# Design review: a minibinder against 6-carboxy-5,6,7,8-tetrahydropterin synthase

The target was bacterial 6-carboxy-5,6,7,8-tetrahydropterin synthase.

Target sequence: MAEYKIVVEKDYLVFACGHFITYEGSCETLHGHNYRARVELEGDLDENYYVWDFVSLKRLMRRLVDEMDHRMLLPLQNPALTLREEDGHVHVLYKDRRYVFPKQDVAFLPIPNTTAEMLARYLLGRVRDELRKLGGGRLKALAVEVEESFGQSGWCRERMSD

Starting binder sequence: MYEEIEVSESELNISLSDLGIKPSNKVERVVRYEDANTYIIRLADGSAHIYIPFKDDRFMRFHKDKKGNVVSSSTRKIKR

Co-folded model of the target and the binder:
Amino acid sequence: MAEYKIVVEKDYLVFACGHFITYEGSCETLHGHNYRARVELEGDLDENYYVWDFVSLKRLMRRLVDEMDHRMLLPLQNPALTLREEDGHVHVLYKDRRYVFPKQDVAFLPIPNTTAEMLARYLLGRVRDELRKLGGGRLKALAVEVEESFGQSGWCRERMSD
Amino acid sequence: MYEEIEVSESELNISLSDLGIKPSNKVERVVRYEDANTYIIRLADGSAHIYIPFKDDRFMRFHKDKKGNVVSSSTRKIKR
């Protein structure tokens, strides 16, 4: 029995961001990446013999990366951080340190850390939710890869069907 | 964690004033990360500026005071 997959990987699916990771009582120095996203959909063919339309998938991916592009990524579920919004600015508290960013430069993500794996999981969840709205019942699995630098990626795959 | 590589100021390809660094603040060291798109400019007064050049004509910058607080940040366009 044949199995089908489509892949979208484009040079414009980039989100250039600042971020940092908390790890074992430490907090990294702020730094940045030109992240690139790649998406894979596995599933059965529709009546036109597609797993999913490439044009609509590319547009979805472009919209999702643009929401993060040129922003400081902040993890809403990180227990080591306190995030406050005051007077058009976001304040990040870590121990006795405070980082201040203009609100428009921030993207809040519902994840515990901004690792490549968790960014991949975040994007996967967004793609899954959007495809379900569009009738993605023939999809069997989704995967997202987030490349933070050449040769370094985080990857997340999720099965859709039982 | 990223390996720091000491570089010259000329590798920045942007003026210190565009990064918000006053001429009176002496640069002690410039480093870049090996596997991240980031430069760190450490000043003699103990403060630092973090410079993240993007692939397009924009960049992100951060000013860290000597206590490690980020006291200002912005996303700007590189002037030609």

Every structure and outcome here is a computed view of the interface, and none was measured in a laboratory.

## Mutant 1

For Phe54 to Leu and Lys55 to Thr in the binder's fourth strand, the predicted verdict was an improvement on the starting design. The smaller Leu54 still lay against target Ala16 and His70 but gave up Cys17. Lys55 had rested on target Asn34 and bonded to it through the backbone, whereas Thr55 hydrogen-bonded to His70.

Elsewhere, binder Thr75 gained a hydrogen bond to target Asp105, while binder Tyr2, Asp35 and Asp56 lost theirs to target Glu148, Ser149 and His70, respectively. A short hydroxyl side chain may suit the histidine, though neither substitution was tested alone. Both were carried forward, making this mutant the incumbent.

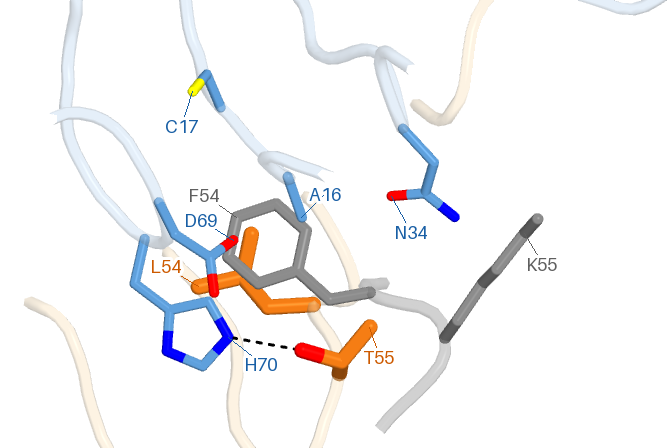
Phe54 to Leu and Lys55 to Thr, with old side chains gray, new ones orange, and target Ala16, Cys17, Asn34, Asp69 and His70 blue. These views use one predicted model apiece and draw its polar contacts as dashes; the text follows the consensus of the predictions, so the two can differ.

## Mutant 2

It seemed that Asn37 to Ile, Ile52 to Thr and Val70 to Leu left predicted affinity far lower. In the incumbent, binder Asn37 paired its backbone with target Gly32, Ile52 lay against target His31 and Gly32, and Val70 paired its backbone with target Arg98 and Val100. The mutant could not be placed reliably on the target, so its contacts were unknown. Disturbing both backbone pairings at once may have been too much, but no single substitution could be blamed.

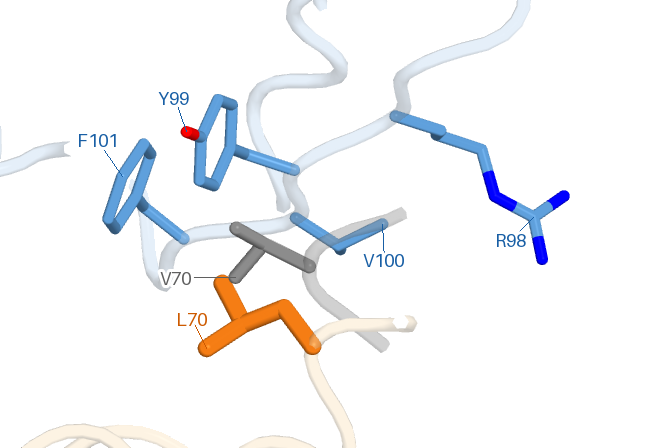
Val70 to Leu beside target Arg98, Tyr99, Val100 and Phe101.

## Mutant 3

The change was Arg58 to Tyr, and the binder's modelled hold on the target became tighter. Both side chains leaned on target His70 from the binder's fifth strand. A neutral aromatic ring plausibly made a better partner for the imidazole than a flexible, charged arginine. Packing against target Leu30 also passed from binder Ile50 to Val70. Tyr58 joined the incumbent.

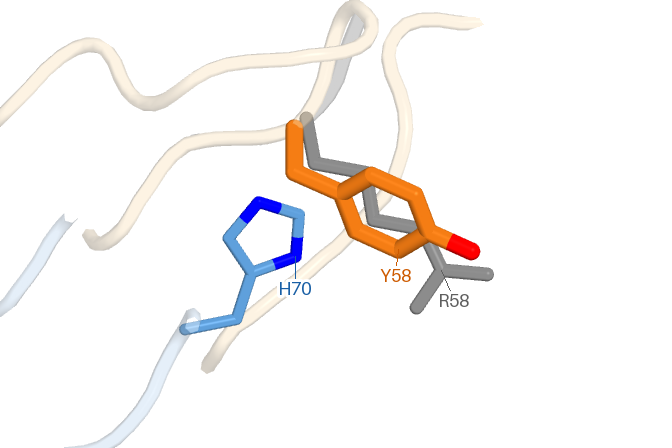
Arg58 to Tyr beside target His70.

## Mutant 4

With Ile21 to Val on the binder, predicted binding was about level with the incumbent. This loop position made no lasting contact with the target in either form, so trimming one carbon probably had little to act on. Ile21 was retained.

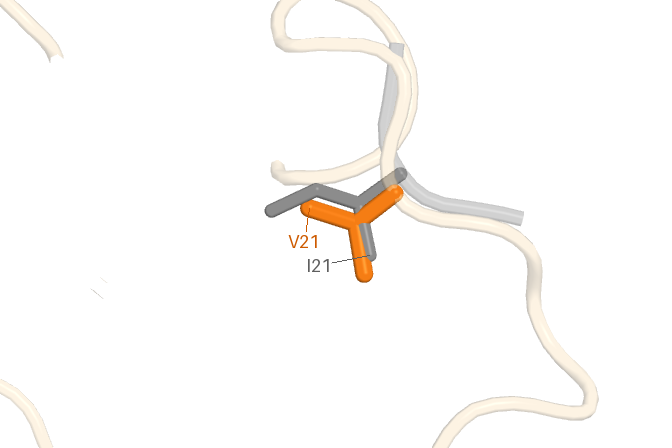
Ile21 to Val, with no target residue near enough to be drawn.

## Mutant 5

Next came Ile50 to Ala, which was predicted to hurt binding greatly. From the binder's fourth strand, Ile50 had only grazed target Thr29 and Leu30, and alanine made no persistent contact. So small a loss hardly explained the size of the drop. Isoleucine favors strands and may have braced the sheet or neighboring interface side chains in a way alanine could not. The incumbent stood.

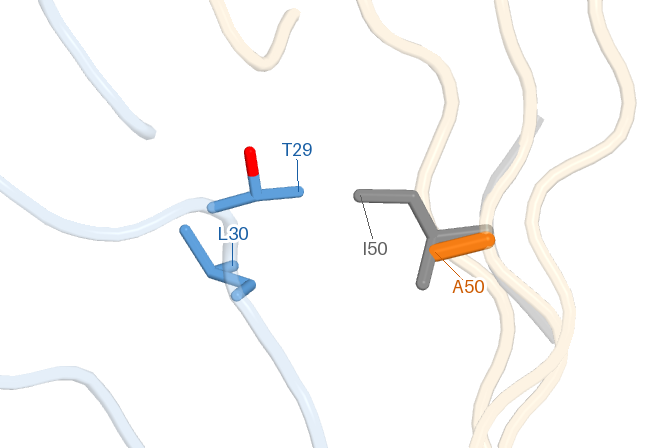
Ile50 to Ala near target Thr29 and Leu30.

## Mutant 6

Under Ile50 to Leu, Thr55 to Lys and Lys64 to Gln, computed binding was impaired. Binder Leu50 settled against target Leu30, and Gln64 lost a faint contact with target Thr29. Lys55 exchanged threonine's hydrogen bonds to target His70 for glancing contacts with Asp11, Val14 and His70.

Binder Met60 also moved from target Arg71 to Met72, and binder Val70 came off target Leu30. The lost His70 bonds were a plausible cause, although the three substitutions were not separated. The mutant was dropped.

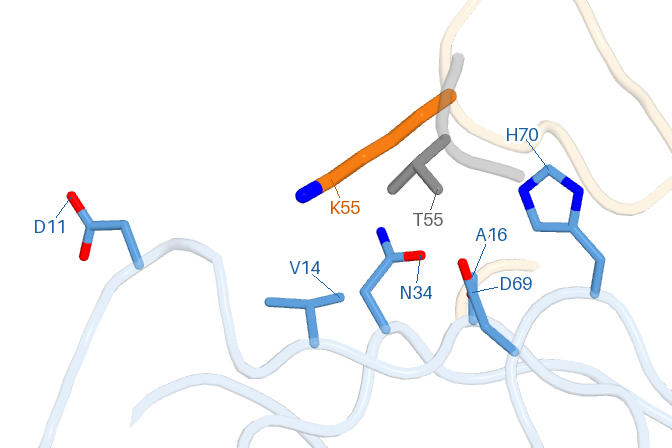
Thr55 to Lys among target Asp11, Val14, Asn34, Asp69 and His70.

## Mutant 7

For Ala36 to Gly with Asn69 to Leu, the predicted verdict was a severely impaired binder. Ala36, in a binder loop, had rested on target His31, while Asn69 in the sixth strand had hydrogen-bonded to the backbone of target Arg98. No dependable bound arrangement emerged. Glycine removes a methyl group and loosens a loop, and leucine has no side-chain hydrogen-bonding group, so either could have contributed. Neither was kept.

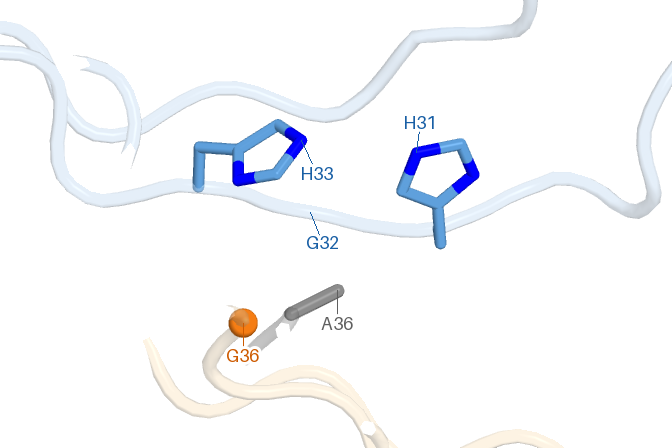
Ala36 to Gly beside target His31, Gly32 and His33.

## Mutant 8

Val70 to Gln appeared to leave expected affinity much lower. Binder Val70 had packed against target Leu30 and Tyr99 and paired its backbone with Arg98 and Val100. Glutamine kept the Tyr99 contact and a bond to the Val100 backbone, but lost Leu30 and Arg98.

Along the same strand, binder Asn69 lost its bond to target Arg98, and Thr75 its backbone bond to target Asp105. This suggested that a compact, beta-branched, nonpolar residue helped keep the sixth strand aligned with the target's strand. Val70 stayed.

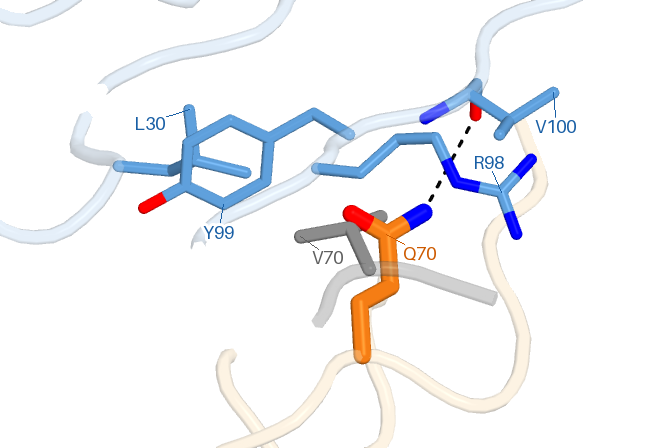
Val70 to Gln with target Leu30, Arg98, Tyr99 and Val100.

## Mutant 9

The changes were Asn69 to Val and Thr75 to Tyr, and the predicted hold on the target became far looser. Binder Val69 merely brushed target Arg98, without asparagine's hydrogen bond. Tyr75 reached target His70, bonding to it and packing against it and Asp105, but threonine's bonds to Asp105 disappeared.

Binder Val70 lost target Leu30 and its backbone pairing with Arg98, and binder Phe62 lost target Met72. The gains, which included binder Met1 against target Tyr23, apparently did not offset a poorly seated sixth strand. The incumbent was unchanged.

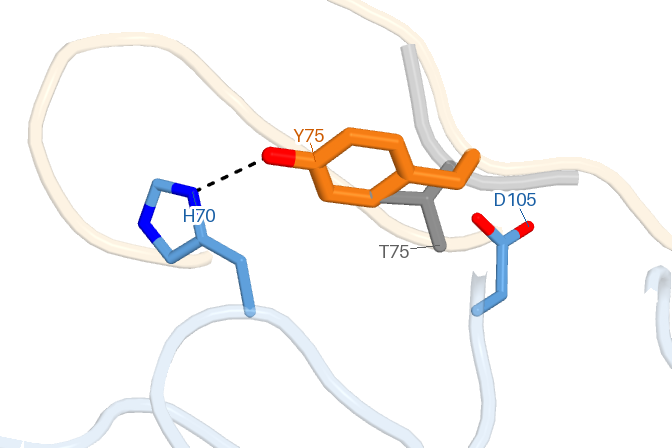
Thr75 to Tyr with target His70 and Asp105.

## Mutant 10

With Ile52 to Val on the binder, modelled binding was essentially flat against the incumbent. Valine lay against target His31 and Gly32 just as isoleucine had. Both are nonpolar and beta-branched, so the extra carbon seemed dispensable at this fourth-strand position. The substitution was not adopted.

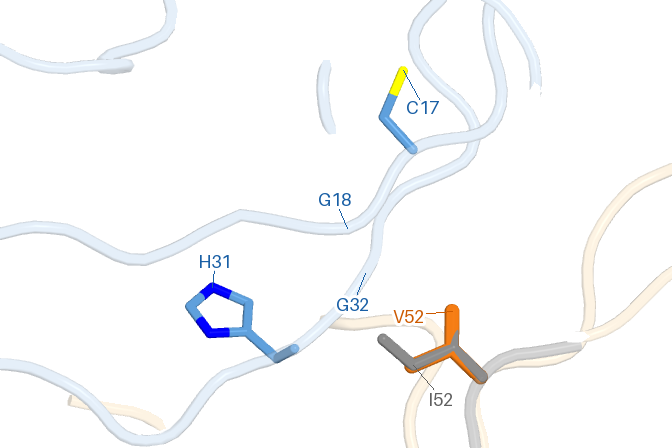
Ile52 to Val near target Cys17, Gly18, His31 and Gly32.

## Mutant 11

Met1 to His, Ile50 to Leu and Thr55 to Lys came next, and together they were predicted to hurt binding. Binder Met1 had skimmed target Ser26 and Glu28, and histidine skimmed only Glu28. Leu50 again packed against target Leu30 while binder Val70 lost it.

This time Lys55 formed a salt bridge with target Asp69 in place of the His70 hydrogen bonds, but the charge pair did not rescue the mutant. Since mutant 6 also carried both Leu50 and Lys55, their effects remained entangled. All three substitutions were discarded.

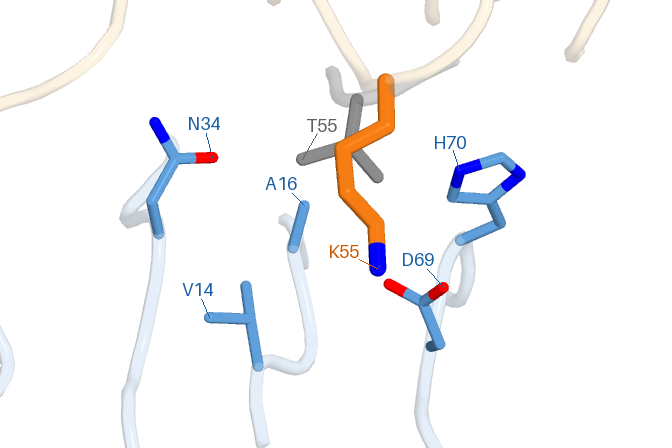
Thr55 to Lys with target Val14, Ala16, Asn34, Asp69 and His70.

## Mutant 12

Under Ile40 to Asn, Thr55 to Gln and Asn69 to Glu, predicted binding was heavily impaired. Binder Ile40 had lightly touched target Thr29 from the third strand, while Thr55 and Asn69 had hydrogen-bonded to target His70 and Arg98, respectively. The mutant's placement was too uncertain to reveal new contacts. A polar residue at position 40 might have unsettled the sheet, or the longer side chains might have missed their partners. The incumbent remained.

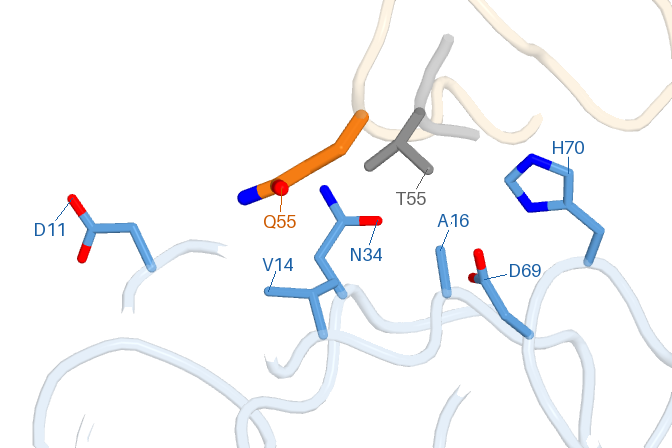
Thr55 to Gln among target Asp11, Val14, Asn34, Asp69 and His70.

## Mutant 13

For Asn13 to Gly, Glu34 to Lys and Lys64 to Gln, the computed verdict was an improved binder. Binder loop positions 13 and 34 had no stable target contact before or after, and fifth-strand position 64 only lost its light touch on target Thr29. The contacts did not explain the gain. Loop geometry or surface charge might have mattered, but no one substitution could be credited. All three entered the incumbent.

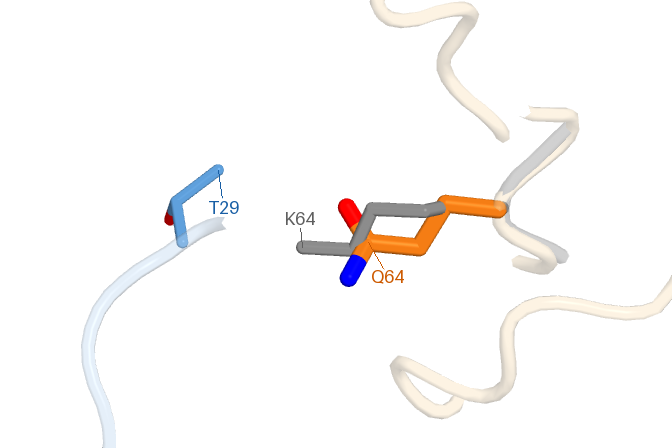
Lys64 to Gln near target Thr29.

## Mutant 14

It seemed that Tyr33 to Ile, Thr55 to Lys and Thr75 to Ser left modelled affinity lower. Each reduced a definite interaction to a marginal one: binder Tyr33's packing against target His31, Thr55's bonds to target His70, and Thr75's bonds to target Asp105. Serine kept a hydroxyl yet lost those bonds, hinting that threonine's branching helped position it.

Binder Tyr2 also let go of target His33, and Val70 of target Leu30. New packing of binder Asn37 on target His33 and Met60 on target Met72 evidently fell short of compensating. The mutant was set aside.

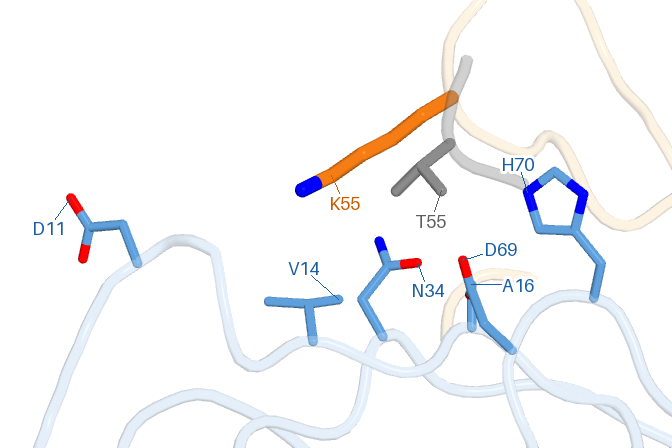
Thr55 to Lys near target Val14, Ala16, Asp69 and His70.

## Mutant 15

The change was Ala36 to Ser, and the expected hold on the target was neither clearly tighter nor looser. This binder loop residue traded packing against target His31 for a hydrogen bond to the Gly32 backbone. The two interactions may have been of similar worth, since a hydroxyl must give up water to make such a bond. Ala36 was retained.

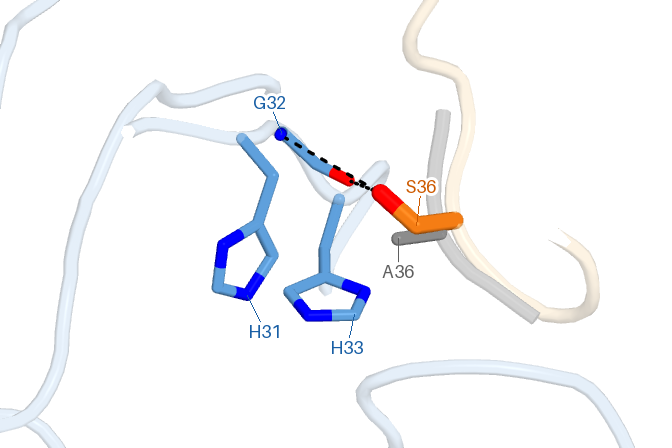
Ala36 to Ser beside target His31, Gly32 and His33.

## Mutant 16

With Tyr2 to Asn, Pro53 to Gln and Asn69 to Asp on the binder, predicted binding was sharply down against the incumbent. Tyr2 had packed against and hydrogen-bonded to both target His31 and His33, whereas asparagine kept only a bond to His31. Binder position 53 still grazed target Asn34, and Asp69 still bonded to the backbone of target Arg98.

Losing the aromatic ring was the most visible explanation, though effects from removing proline or adding a negative charge could not be excluded. None of the three was kept.

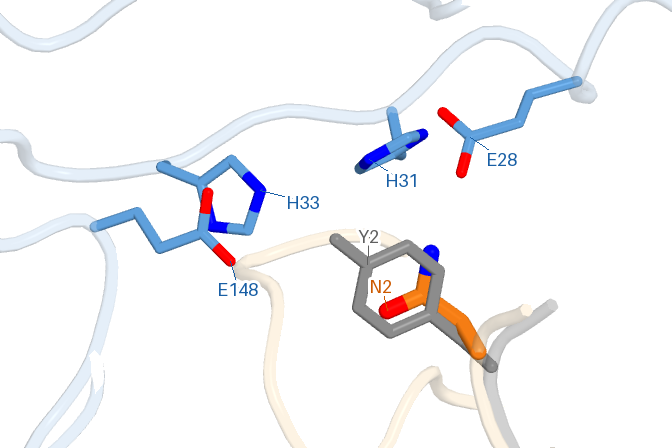
Tyr2 to Asn with target Glu28, His31, His33 and Glu148.

## Mutant 17

Then came Met60 to Leu, which was predicted to hurt binding severely. From the binder's fifth strand, methionine had lain against target Arg71. Leucine made only fleeting contact with target Cys17, Gly18 and Arg71, and binder Val70 lost target Leu30. As both side chains are nonpolar, methionine's reach and unbranched shape probably made the difference. Met60 stayed.

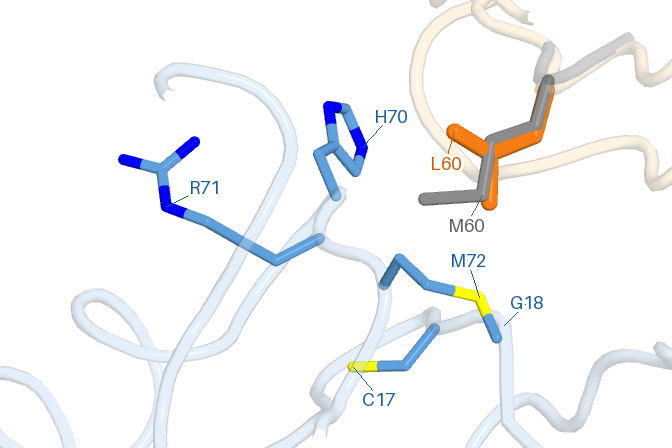
Met60 to Leu among target Cys17, Gly18, His70, Arg71 and Met72.

## The best design

Mutant 13 was the best overall, with predicted binding far better than that of the starting design. It carried Asn13 to Gly, Glu34 to Lys, Phe54 to Leu, Lys55 to Thr, Arg58 to Tyr and Lys64 to Gln, and its interface was modelled with confidence.

Final binder sequence: MYEEIEVSESELGISLSDLGIKPSNKVERVVRYKDANTYIIRLADGSAHIYIPLTDDYFMRFHQDKKGNVVSSSTRKIKR

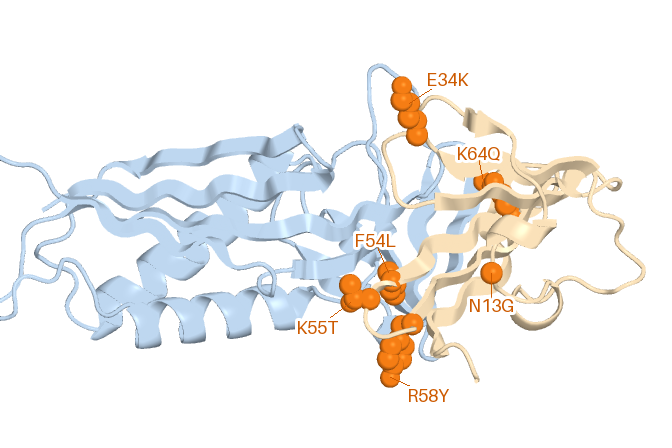
The whole final complex, with the target pale blue, the binder pale orange, and side chains that differ from the start as orange spheres.

## What this target wanted from a binder

Along target Arg98 to Val100, the predictions favored a paired binder strand. Compact, nonpolar Val70 sat at its center, flanked by hydrogen bonds from Asn69 and Ser73 to the target backbone and from Thr75 to target Asp105. Nearby, aromatic binder Phe62 covered target Leu30, Met72 and Phe101.

Around target His70 and Arg71, they favored tyrosine at binder position 58, flexible methionine at 60, and nonpolar Leu54 together with hydrogen-bonding Thr55. At target His31 to His33, the favored design offered aromatic Tyr2 and Tyr33, hydrogen bonds from Asn37 and Thr38, alanine or serine at 36, and isoleucine or valine at 52.

The clearest binder substitutions to avoid were Ile50 to Ala, Met60 to Leu and Val70 to Gln, each of which alone caused a large predicted loss. Every mutant that replaced Thr55, Asn69, Thr75, Tyr2 or Tyr33 also fared worse, although always in combination with other substitutions. In those combinations, the predictions favored the established hydrogen bonds and packing over a new salt bridge or added bulk.